# A nanobody at the helix and sheet of a stress-response barrel protein

The binder covered a surface made of a lysine-bearing helix, a proline-containing loop and the neighboring strands of a sheet. The target was a stress-response A/B barrel domain-containing protein from Mycosphaerellales, and the binder was a nanobody (VHH). All structures and binding outcomes here were computed, and none came from an experiment.

Target sequence: MPIQRSTCFKLKSPEDAQNMIDAYKTVEQTQQRVSVPLQRAETDSRTYTESEHSTQDGKPYILSVRAHRTLDDPRSQGYNFIANTTFANMEDVKYYDEHCEAHQKLKVFAKDKVAGPPLVLHVET

Starting nanobody: QLQLVESGGGLVQAGGSMRLSCAASRNIESDDVGWHRQAPGKQRELVAKIEDGVPVYADSVKGRFTISRDNTKNTVYLQMNSLKVEDTAVYYCAADDWLSYKTYWGQGTQVTVSS

Co-folded model of the target and the binder:
């Protein structure tokens, strides 16, 4: 079942919204899932091949990335930016949070632009 | 999940120097990173951290300890000079993931300063 994730931010300056949109576009364009290195390549090297160590070939895995300014609403509780990312399953969501290079670069870029913790919601669709 | 593994601890004489390393299982450039320590019978205390790119130190280690990081190696360092017996503790590496508001801890490395 696909997983849709909404990540809501409180941007310190509304002027940063376009920069955040561009950063999420970069995530969409550069995201990839890289195979986890096989343990047997280090412990059973008699059959080891170069292809097992060249598992840096990544494949796109995020189904959709959309990011937007929110419209004004007093119930928004200060959230003024939302990113909607869609994944095939929760395993890909965990990869996004724990390993995805594109997401890590976004986190570096965004850190000084957001106030407080984001609101993160996941749904099955 | 972020894994942190400390190394470089051991026995050192007072006045000596030691360098601790903390290897992270992912890029930690976006994390606030630091070192804490816990002496026997004491609460864990902050030693040094890099907060928004700026090193911050506990008063007890200022001028003697230096925190640094190498983002290309996903590694955080603690250089400890002019060590005192009072610096004896288990030293823990910590990283704060600002996106999840979660702090990750290593298993710790023992530093023992003998007189």
């Amino acid at each position: 079942m696909p997983i849709q994730r909404s990540t809501c931010f409180k941007l310190k300056s509304p002027e940063d919204a376009q920069n955040m949109i561009d950063a999420y576009k970069t995530v969409e364009q550069t995201q990839q899932r890289v195979s986890v290195p096989l343990q047997r390549a280090e412990t059973d090297s008699r059959t080891y091949t170069e292809s097992e160590h060249s598992t840096q070939d990544g494949k796109p895995y995020i189904l959709s990335v959309r990011a937007h300014r929110t419209l004004d609403d007093p119930r928004s509780q200060g959230y003024n930016f939302i990113a909607n990312t869609t994944f095939a399953n929760m395993e890909d969501v965990k990869y996004y949070d724990e390993h995805c290079e594109a997401h890590q670069k976004l986190k570096v870029f965004a850190k000084d632009k957001v106030a407080g913790p984001p609101l993160v919601l996941h749904v099955e669709t | 999940q972020l894994q942190l593994v400390e190394s470089g601890g051991g026995l050192v004489q007072a006045g000596g120097s030691m360098r601790l390393s903390c290897a992270a299982s992912r890029n930690i450039e976006s994390d606030d990173v630091g070192w804490h320590r816990q002496a026997p019978g004491k609460q864990r205390e902050l030693v040094a951290k890099i907060e928004d790119g700026v090193p911050v130190y506990a008063d007890s280690v200022k001028g003697r300890f230096t925190i640094s990081r190498d983002n290309t190696k996903n590694t955080v360092y603690l250089q400890m000079n002019s060590l005192k017996v009072e610096d004896t503790a288990v030293y823990y590496c910590a990283a704060d993931d600002w996106l999840s508001y979660k702090t990750y801890w290593g298993q710790g490395t023992q530093v023992t300063v003998s007189s």

Numbering ran sequentially along each chain, without an antibody scheme. Each step made replacements in the baseline, the best binder up to that point.

## The helix face and the loops against it

Step 1 changed E to Y at position 29 in CDR1 and D to N at position 52 in CDR2. E29 had rested on target V108, and D52 had grazed target K111. Incorporating both was predicted to reduce affinity. No reliable binding geometry emerged, perhaps because two negative charges had been removed near the helix's lysines.

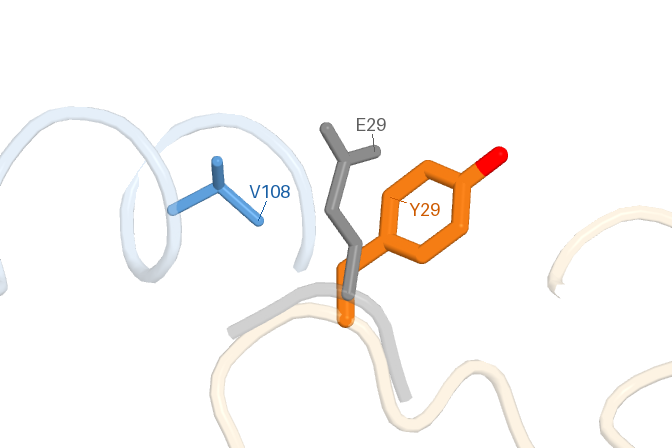
E to Y at position 29 beside target V108, with the old side chain gray, the new one orange and target residues blue. These views use one predicted model apiece and draw its polar contacts as dashes; a bond that most other predictions lack is treated as absent in the text.

Step 2 changed D to R at position 32 and D to P at position 52. D32 had formed a salt bridge with target K111, which D52 only brushed. Relative to the baseline, the pair seemed to strongly disfavor the modelled complex. The binder could not be placed with confidence. Arginine probably turned attraction into repulsion, although proline may also have distorted CDR2.

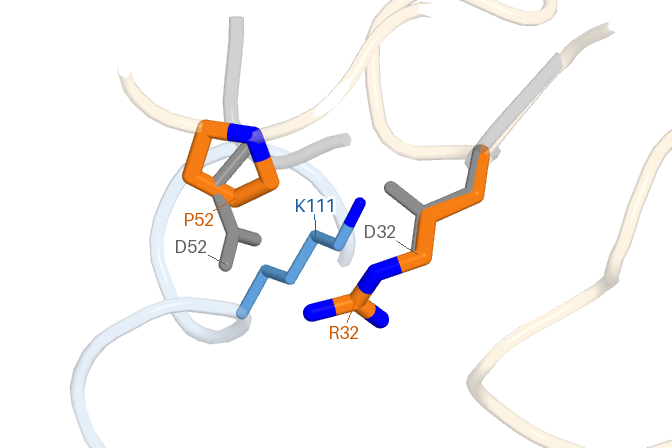
D to R at position 32 and D to P at position 52, overlaid on the baseline pose near target K111.

Step 3 changed S to L at position 30 and D to Y at position 97 in CDR3. S30 had nestled against target K107 and V108, its backbone hydrogen-bonded to target K111, while binder D97 had paired with the charge of target K107. This form was predicted to grip the target far less tightly. Its position was uncertain, and either crowding at the helix or the lost salt bridge could have been responsible.

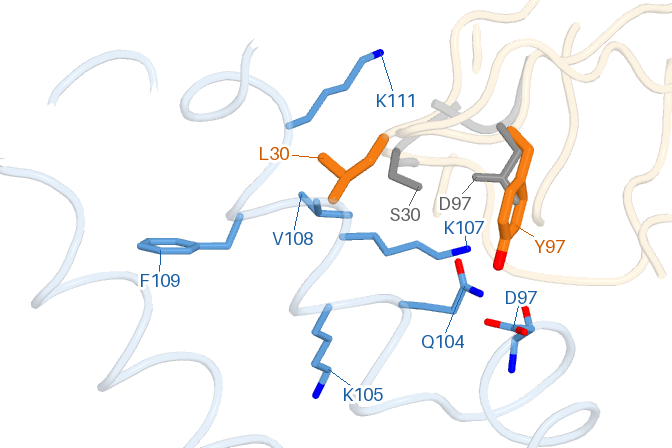
S to L at position 30 and D to Y at position 97, overlaid on the baseline pose near target K107, V108 and K111.

Step 4 changed only S to R at position 30, where serine had met target K107, V108 and K111. The replacement was expected to reduce affinity sharply. No dependable complex was found, and a long, positive side chain was probably ill suited to a spot between two lysines.

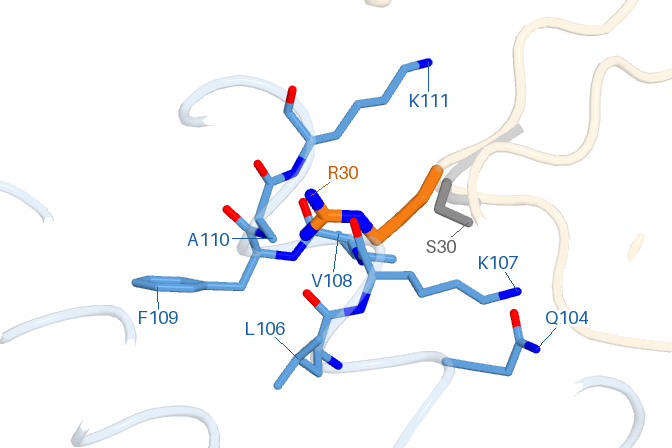
S to R at position 30, overlaid on the baseline pose near target K107, V108 and K111.

Step 5 changed D to Q at position 97 and Y to L at position 101. The aspartate had bridged to target K107, and the tyrosine had lain on target P117. Against the baseline, the predictions strongly disfavored complex formation and gave no clear pose. Glutamine's inability to form a salt bridge was one possible cause, but the two effects could not be separated.

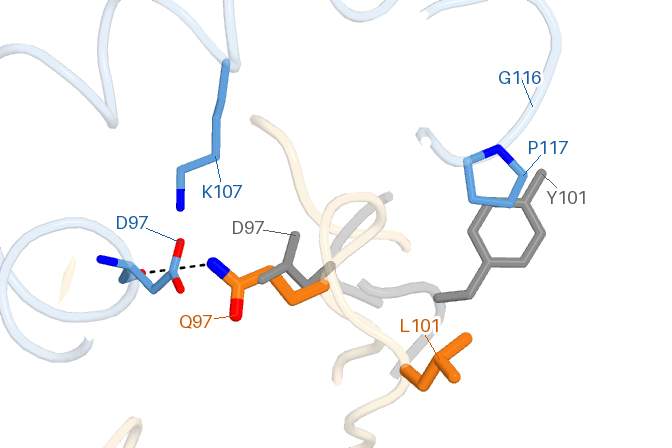
D to Q at position 97 and Y to L at position 101, with target K107, G116 and P117.

## Between the helix and the sheet

Step 6 changed D to E at position 32, the partner of target K111, and W to D at position 98. W98 had lain among target F9, K107, A110, K111 and V114, hydrogen-bonding to the K107 backbone. The computed grip of this form was much weaker. It found no convincing placement, plausibly because aspartate could not fill the tryptophan's space, though the longer acid at position 32 may have contributed.

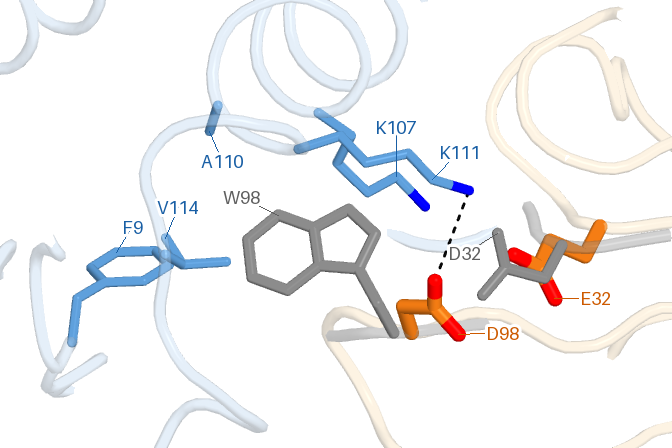
D to E at position 32 and W to D at position 98, with target F9, K107, A110, K111 and V114.

Step 7 changed S to T at position 30, against target K107 and V108, and Y to R at position 101, against target P117. Together they were predicted to lower affinity. The new contacts could not be established. Threonine's branch may have crowded the helix, or the added positive charge may have been unwelcome.

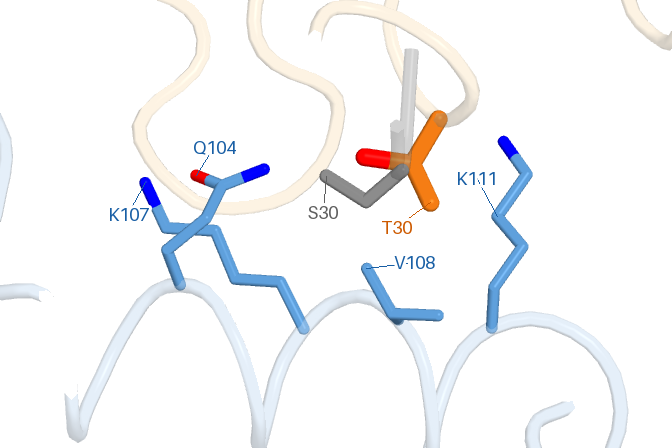
S to T at position 30, with target Q104, K107, V108 and K111.

Step 8 changed D to F at position 31 and K to A at position 102. D31 had only skimmed target K111, and binder K102 had no lasting contact. Relative to the baseline, predicted complex formation seemed about the same, and the pair was not kept. F31 still skimmed that lysine and A102 found no steady partner, suggesting that both positions were peripheral.

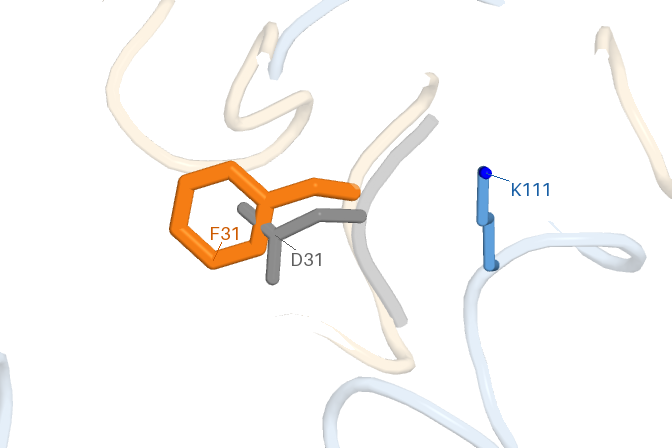
D to F at position 31 beside target K111.

Step 9 changed S to D at position 30 and D to S at position 32, exchanging the residue against target K107 and V108 with the one bridging to target K111. This form was modelled as holding far less tightly. No trustworthy pose remained although net charge was unchanged, which suggested that the location of the acid mattered.

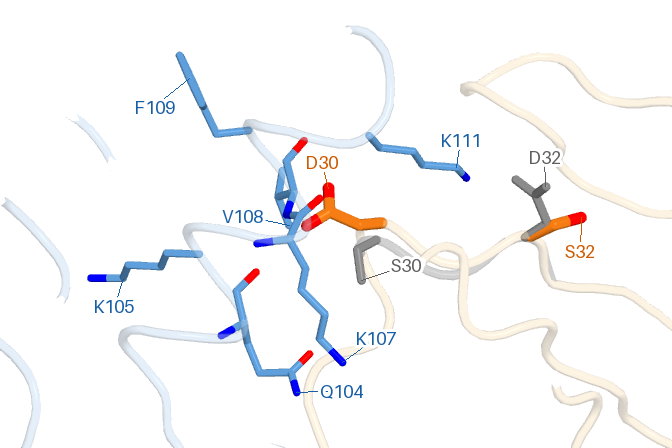
S to D at position 30 and D to S at position 32, overlaid on the baseline pose near target K107, V108 and K111.

Step 10 changed W to Q at position 98, whose rings had spanned target F9, V114 and the helix. Incorporating it cut predicted affinity severely. The complex was left poorly defined. Glutamine could still donate a hydrogen bond, so the broad nonpolar surface of tryptophan was probably what went missing.

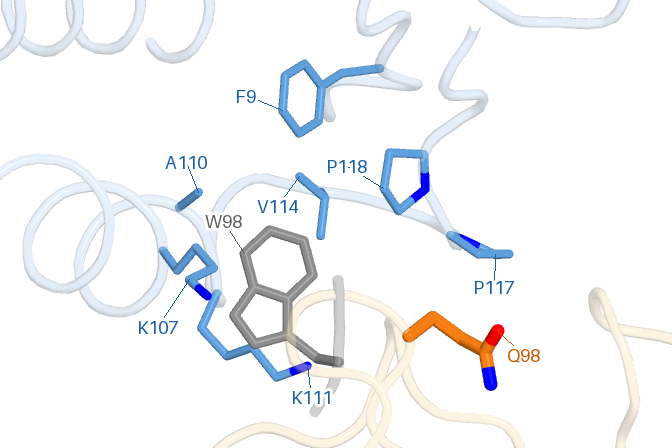
W to Q at position 98, with target F9, K107, A110, K111 and V114.

Step 11 changed D to W at position 96, which had no steady contact, and L to F at position 99, which had touched target F9, K107 and P118. The pair seemed to favor the modelled complex, and the variant became the baseline. F99 kept those neighbors and also reached target T7, H103 and V120, while W96 made no persistent contact. The phenyl ring probably filled the space between helix and sheet better, although an indirect effect of W96 remained possible.

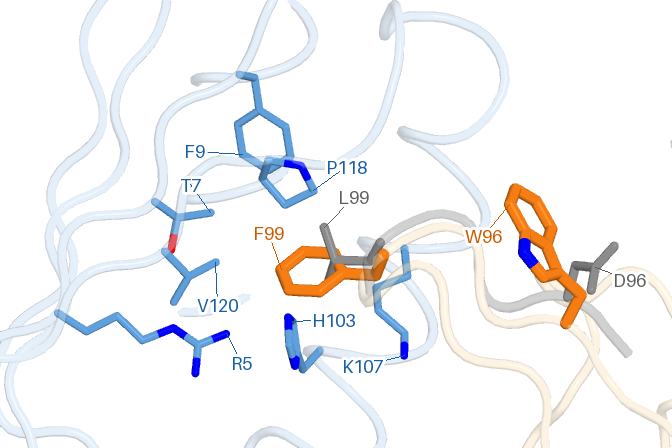
D to W at position 96 and L to F at position 99, with target T7, F9, H103, K107, P118 and V120.

Step 12 changed S to Y at position 30, against target K107 and V108, and D to Y at position 31, at the fringe of target K111. This form was predicted to grip less tightly. Y30 preserved serine's contacts, including the backbone hydrogen bond, Y31 remained marginal, and binder R26 no longer lay near the like charge of target K107. These contacts did not explain the decline.

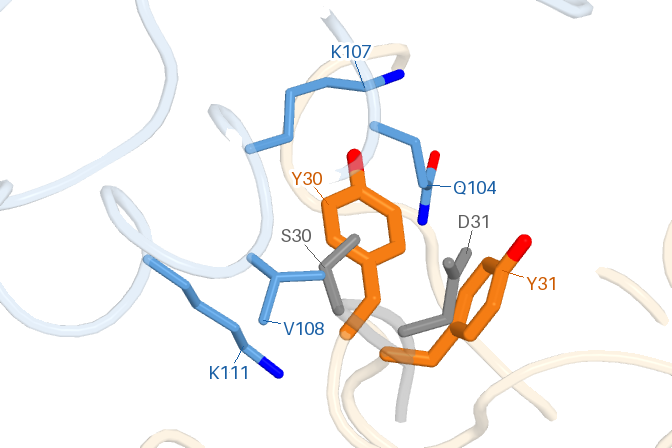
S to Y at position 30 and D to Y at position 31, with target Q104, K107, V108 and K111.

Step 13 changed E to Y at position 29, on target V108, and D to F at position 32, salt-bridged to target K111. The replacements were expected to reduce affinity greatly. No pose was credible, consistent with a need for the aspartate's charge pairing, though position 29 could have shared the blame.

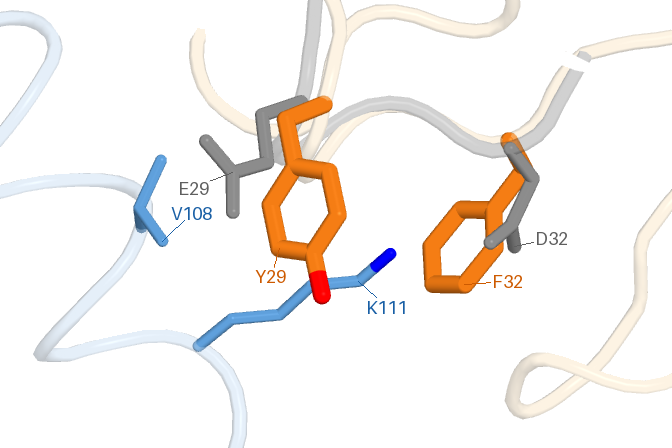
E to Y at position 29 and D to F at position 32, overlaid on the baseline pose near target V108 and K111.

Step 14 changed F to L at position 99 and K to A at position 102. F99 had contacted target T7, F9, H103, K107, P118 and V120, whereas binder K102 had no regular partner. Compared with the baseline, the pair seemed to disfavor the computed complex. L99 reached only target K107 and P118, and A102 remained unengaged. Since A102 had been tolerated in step 8, lost packing against the sheet was the likelier cause.

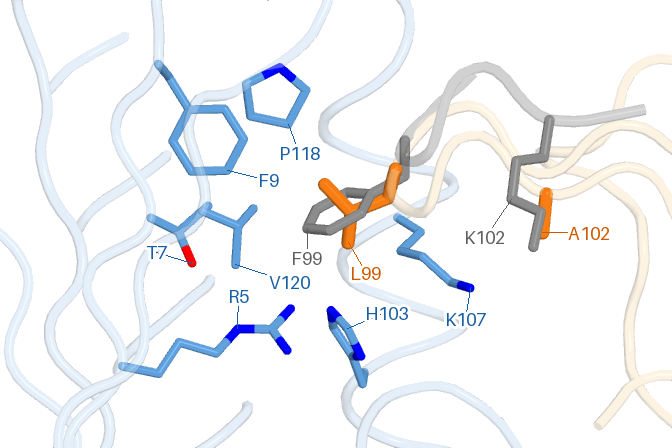
F to L at position 99 and K to A at position 102, with target T7, F9, H103, K107, P118 and V120.

Step 15 changed W to D at position 98 alone. In this baseline, tryptophan had touched target K107, A110, K111, V114 and P118. The aspartate form had a far looser predicted grip. It lacked a reliable pose, suggesting that this site called for nonpolar bulk despite its flanking lysines.

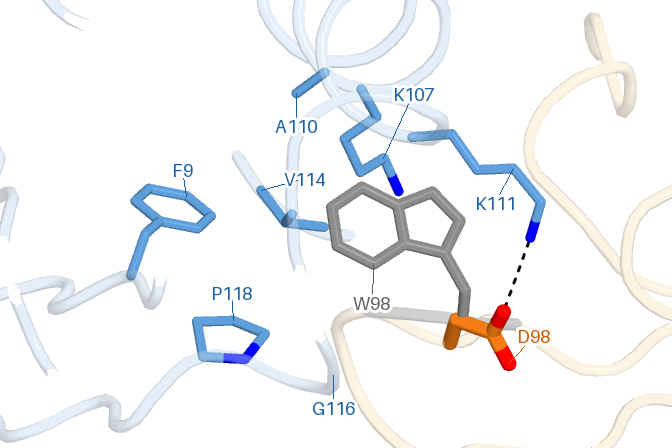
W to D at position 98, with target F9, K107, A110, K111, V114 and P118.

## The target's loops at the rim

Step 16 changed Y to G at position 101, where the ring had rested on target P117. Incorporating glycine was predicted to boost affinity, and it was carried forward. G101 scarcely reached the proline, so direct contacts did not account for the gain. Glycine's small size or backbone freedom may have let CDR3 settle more comfortably.

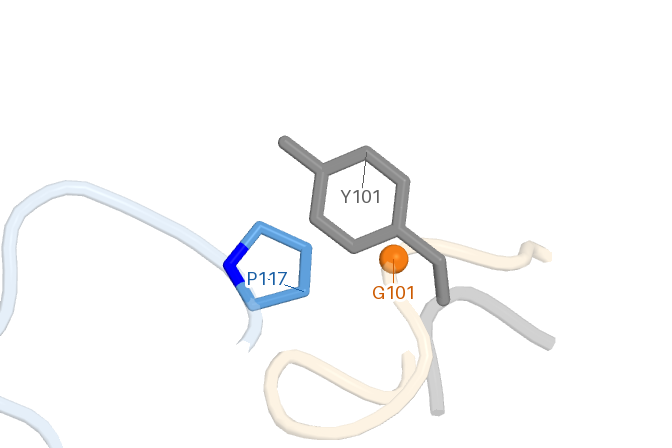
Y to G at position 101 beside target P117.

Step 17 changed D to F at position 31 and D to R at position 52. D31 had grazed target K111, and in this baseline D52 had formed a salt bridge with it. The pair seemed to favor complex formation in the model, and both replacements joined the baseline. F31 made only glancing contact with the same lysine, while R52 lay near the like charge of target K12. Trading a salt bridge for apparent repulsion left the improvement unexplained, and neither replacement was tried alone.

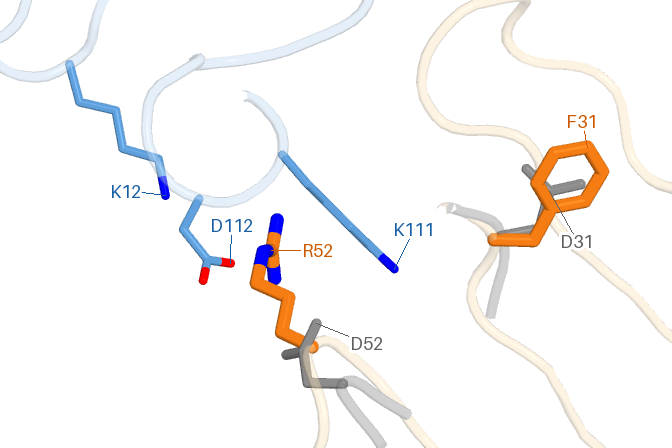
D to F at position 31 and D to R at position 52, with target K12, K111 and D112.

Step 18 changed R to L at position 52, near target K12, and G to A at position 101, just within reach of target P117. This form was computed to grip much less tightly. L52 leaned on target K111, A101 on target P117, and F99 gained target A110. However, binder W98 lost its packing with target F9 and K107 and its hydrogen bond to the K107 backbone. The new rim contacts may have come at the cost of unseating the tryptophan.

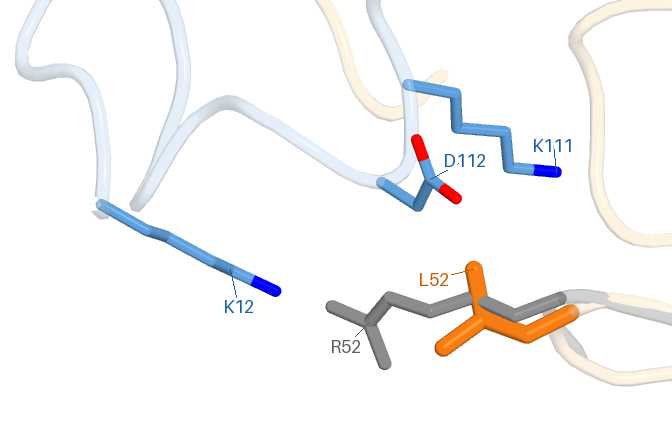
R to L at position 52, with target K12, K111 and D112.

Step 19 changed F to L at position 99, which had spanned the target's helix and sheet, and G to Y at position 101, which had brushed target P117. Restoring these starting residues reduced predicted affinity markedly. L99 retained target H103, K107 and P118 but lost T7, F9 and V120. Y101 again lay on the proline, and binder R26 exchanged packing on target E98 for a hydrogen bond to its backbone. In light of steps 14 and 16, both replacements probably contributed.

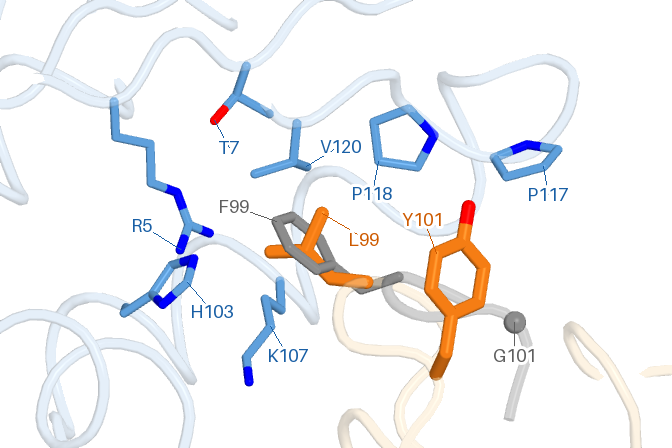
F to L at position 99 and G to Y at position 101, with target T7, H103, K107, P117, P118 and V120.

## The interface as a whole

The best design came from step 17 and was predicted to bind far better than the start, with a confidently modelled interface. It carried D to F at position 31, D to R at position 52, D to W at position 96, L to F at position 99 and Y to G at position 101.

Final nanobody: QLQLVESGGGLVQAGGSMRLSCAASRNIESFDVGWHRQAPGKQRELVAKIERGVPVYADSVKGRFTISRDNTKNTVYLQMNSLKVEDTAVYYCAAWDWFSGKTYWGQGTQVTVSS

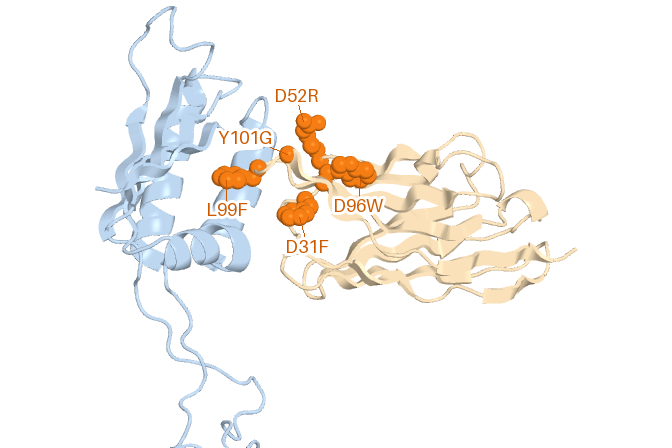
The final complex, with the target pale blue, the binder pale orange and side chains that differ from the start as orange spheres.

The predictions favored a binder built around two aromatic residues in CDR3: W98 among target F9, V114 and the helix, and F99 reaching the sheet at target T7, F9 and V120. Along the helix they favored small S30 against target K107 and V108, acidic D32 paired with target K111, and E29 on target V108, although positions 29 and 32 were only changed alongside others. At the rim they preferred glycine to tyrosine at position 101. Binder F31, R52 and W96 belonged to favorable pairs, but their individual worth remained unknown.

The changes to avoid, by these predictions, were a smaller polar residue at position 98, a return to leucine at 99, a larger or charged residue at 30, and loss of the aspartate at 32. Pairs that removed binder D97 also fared poorly, although its salt bridge was absent from the final model. Extra contact at the rim was not favored when it came with a less well seated tryptophan.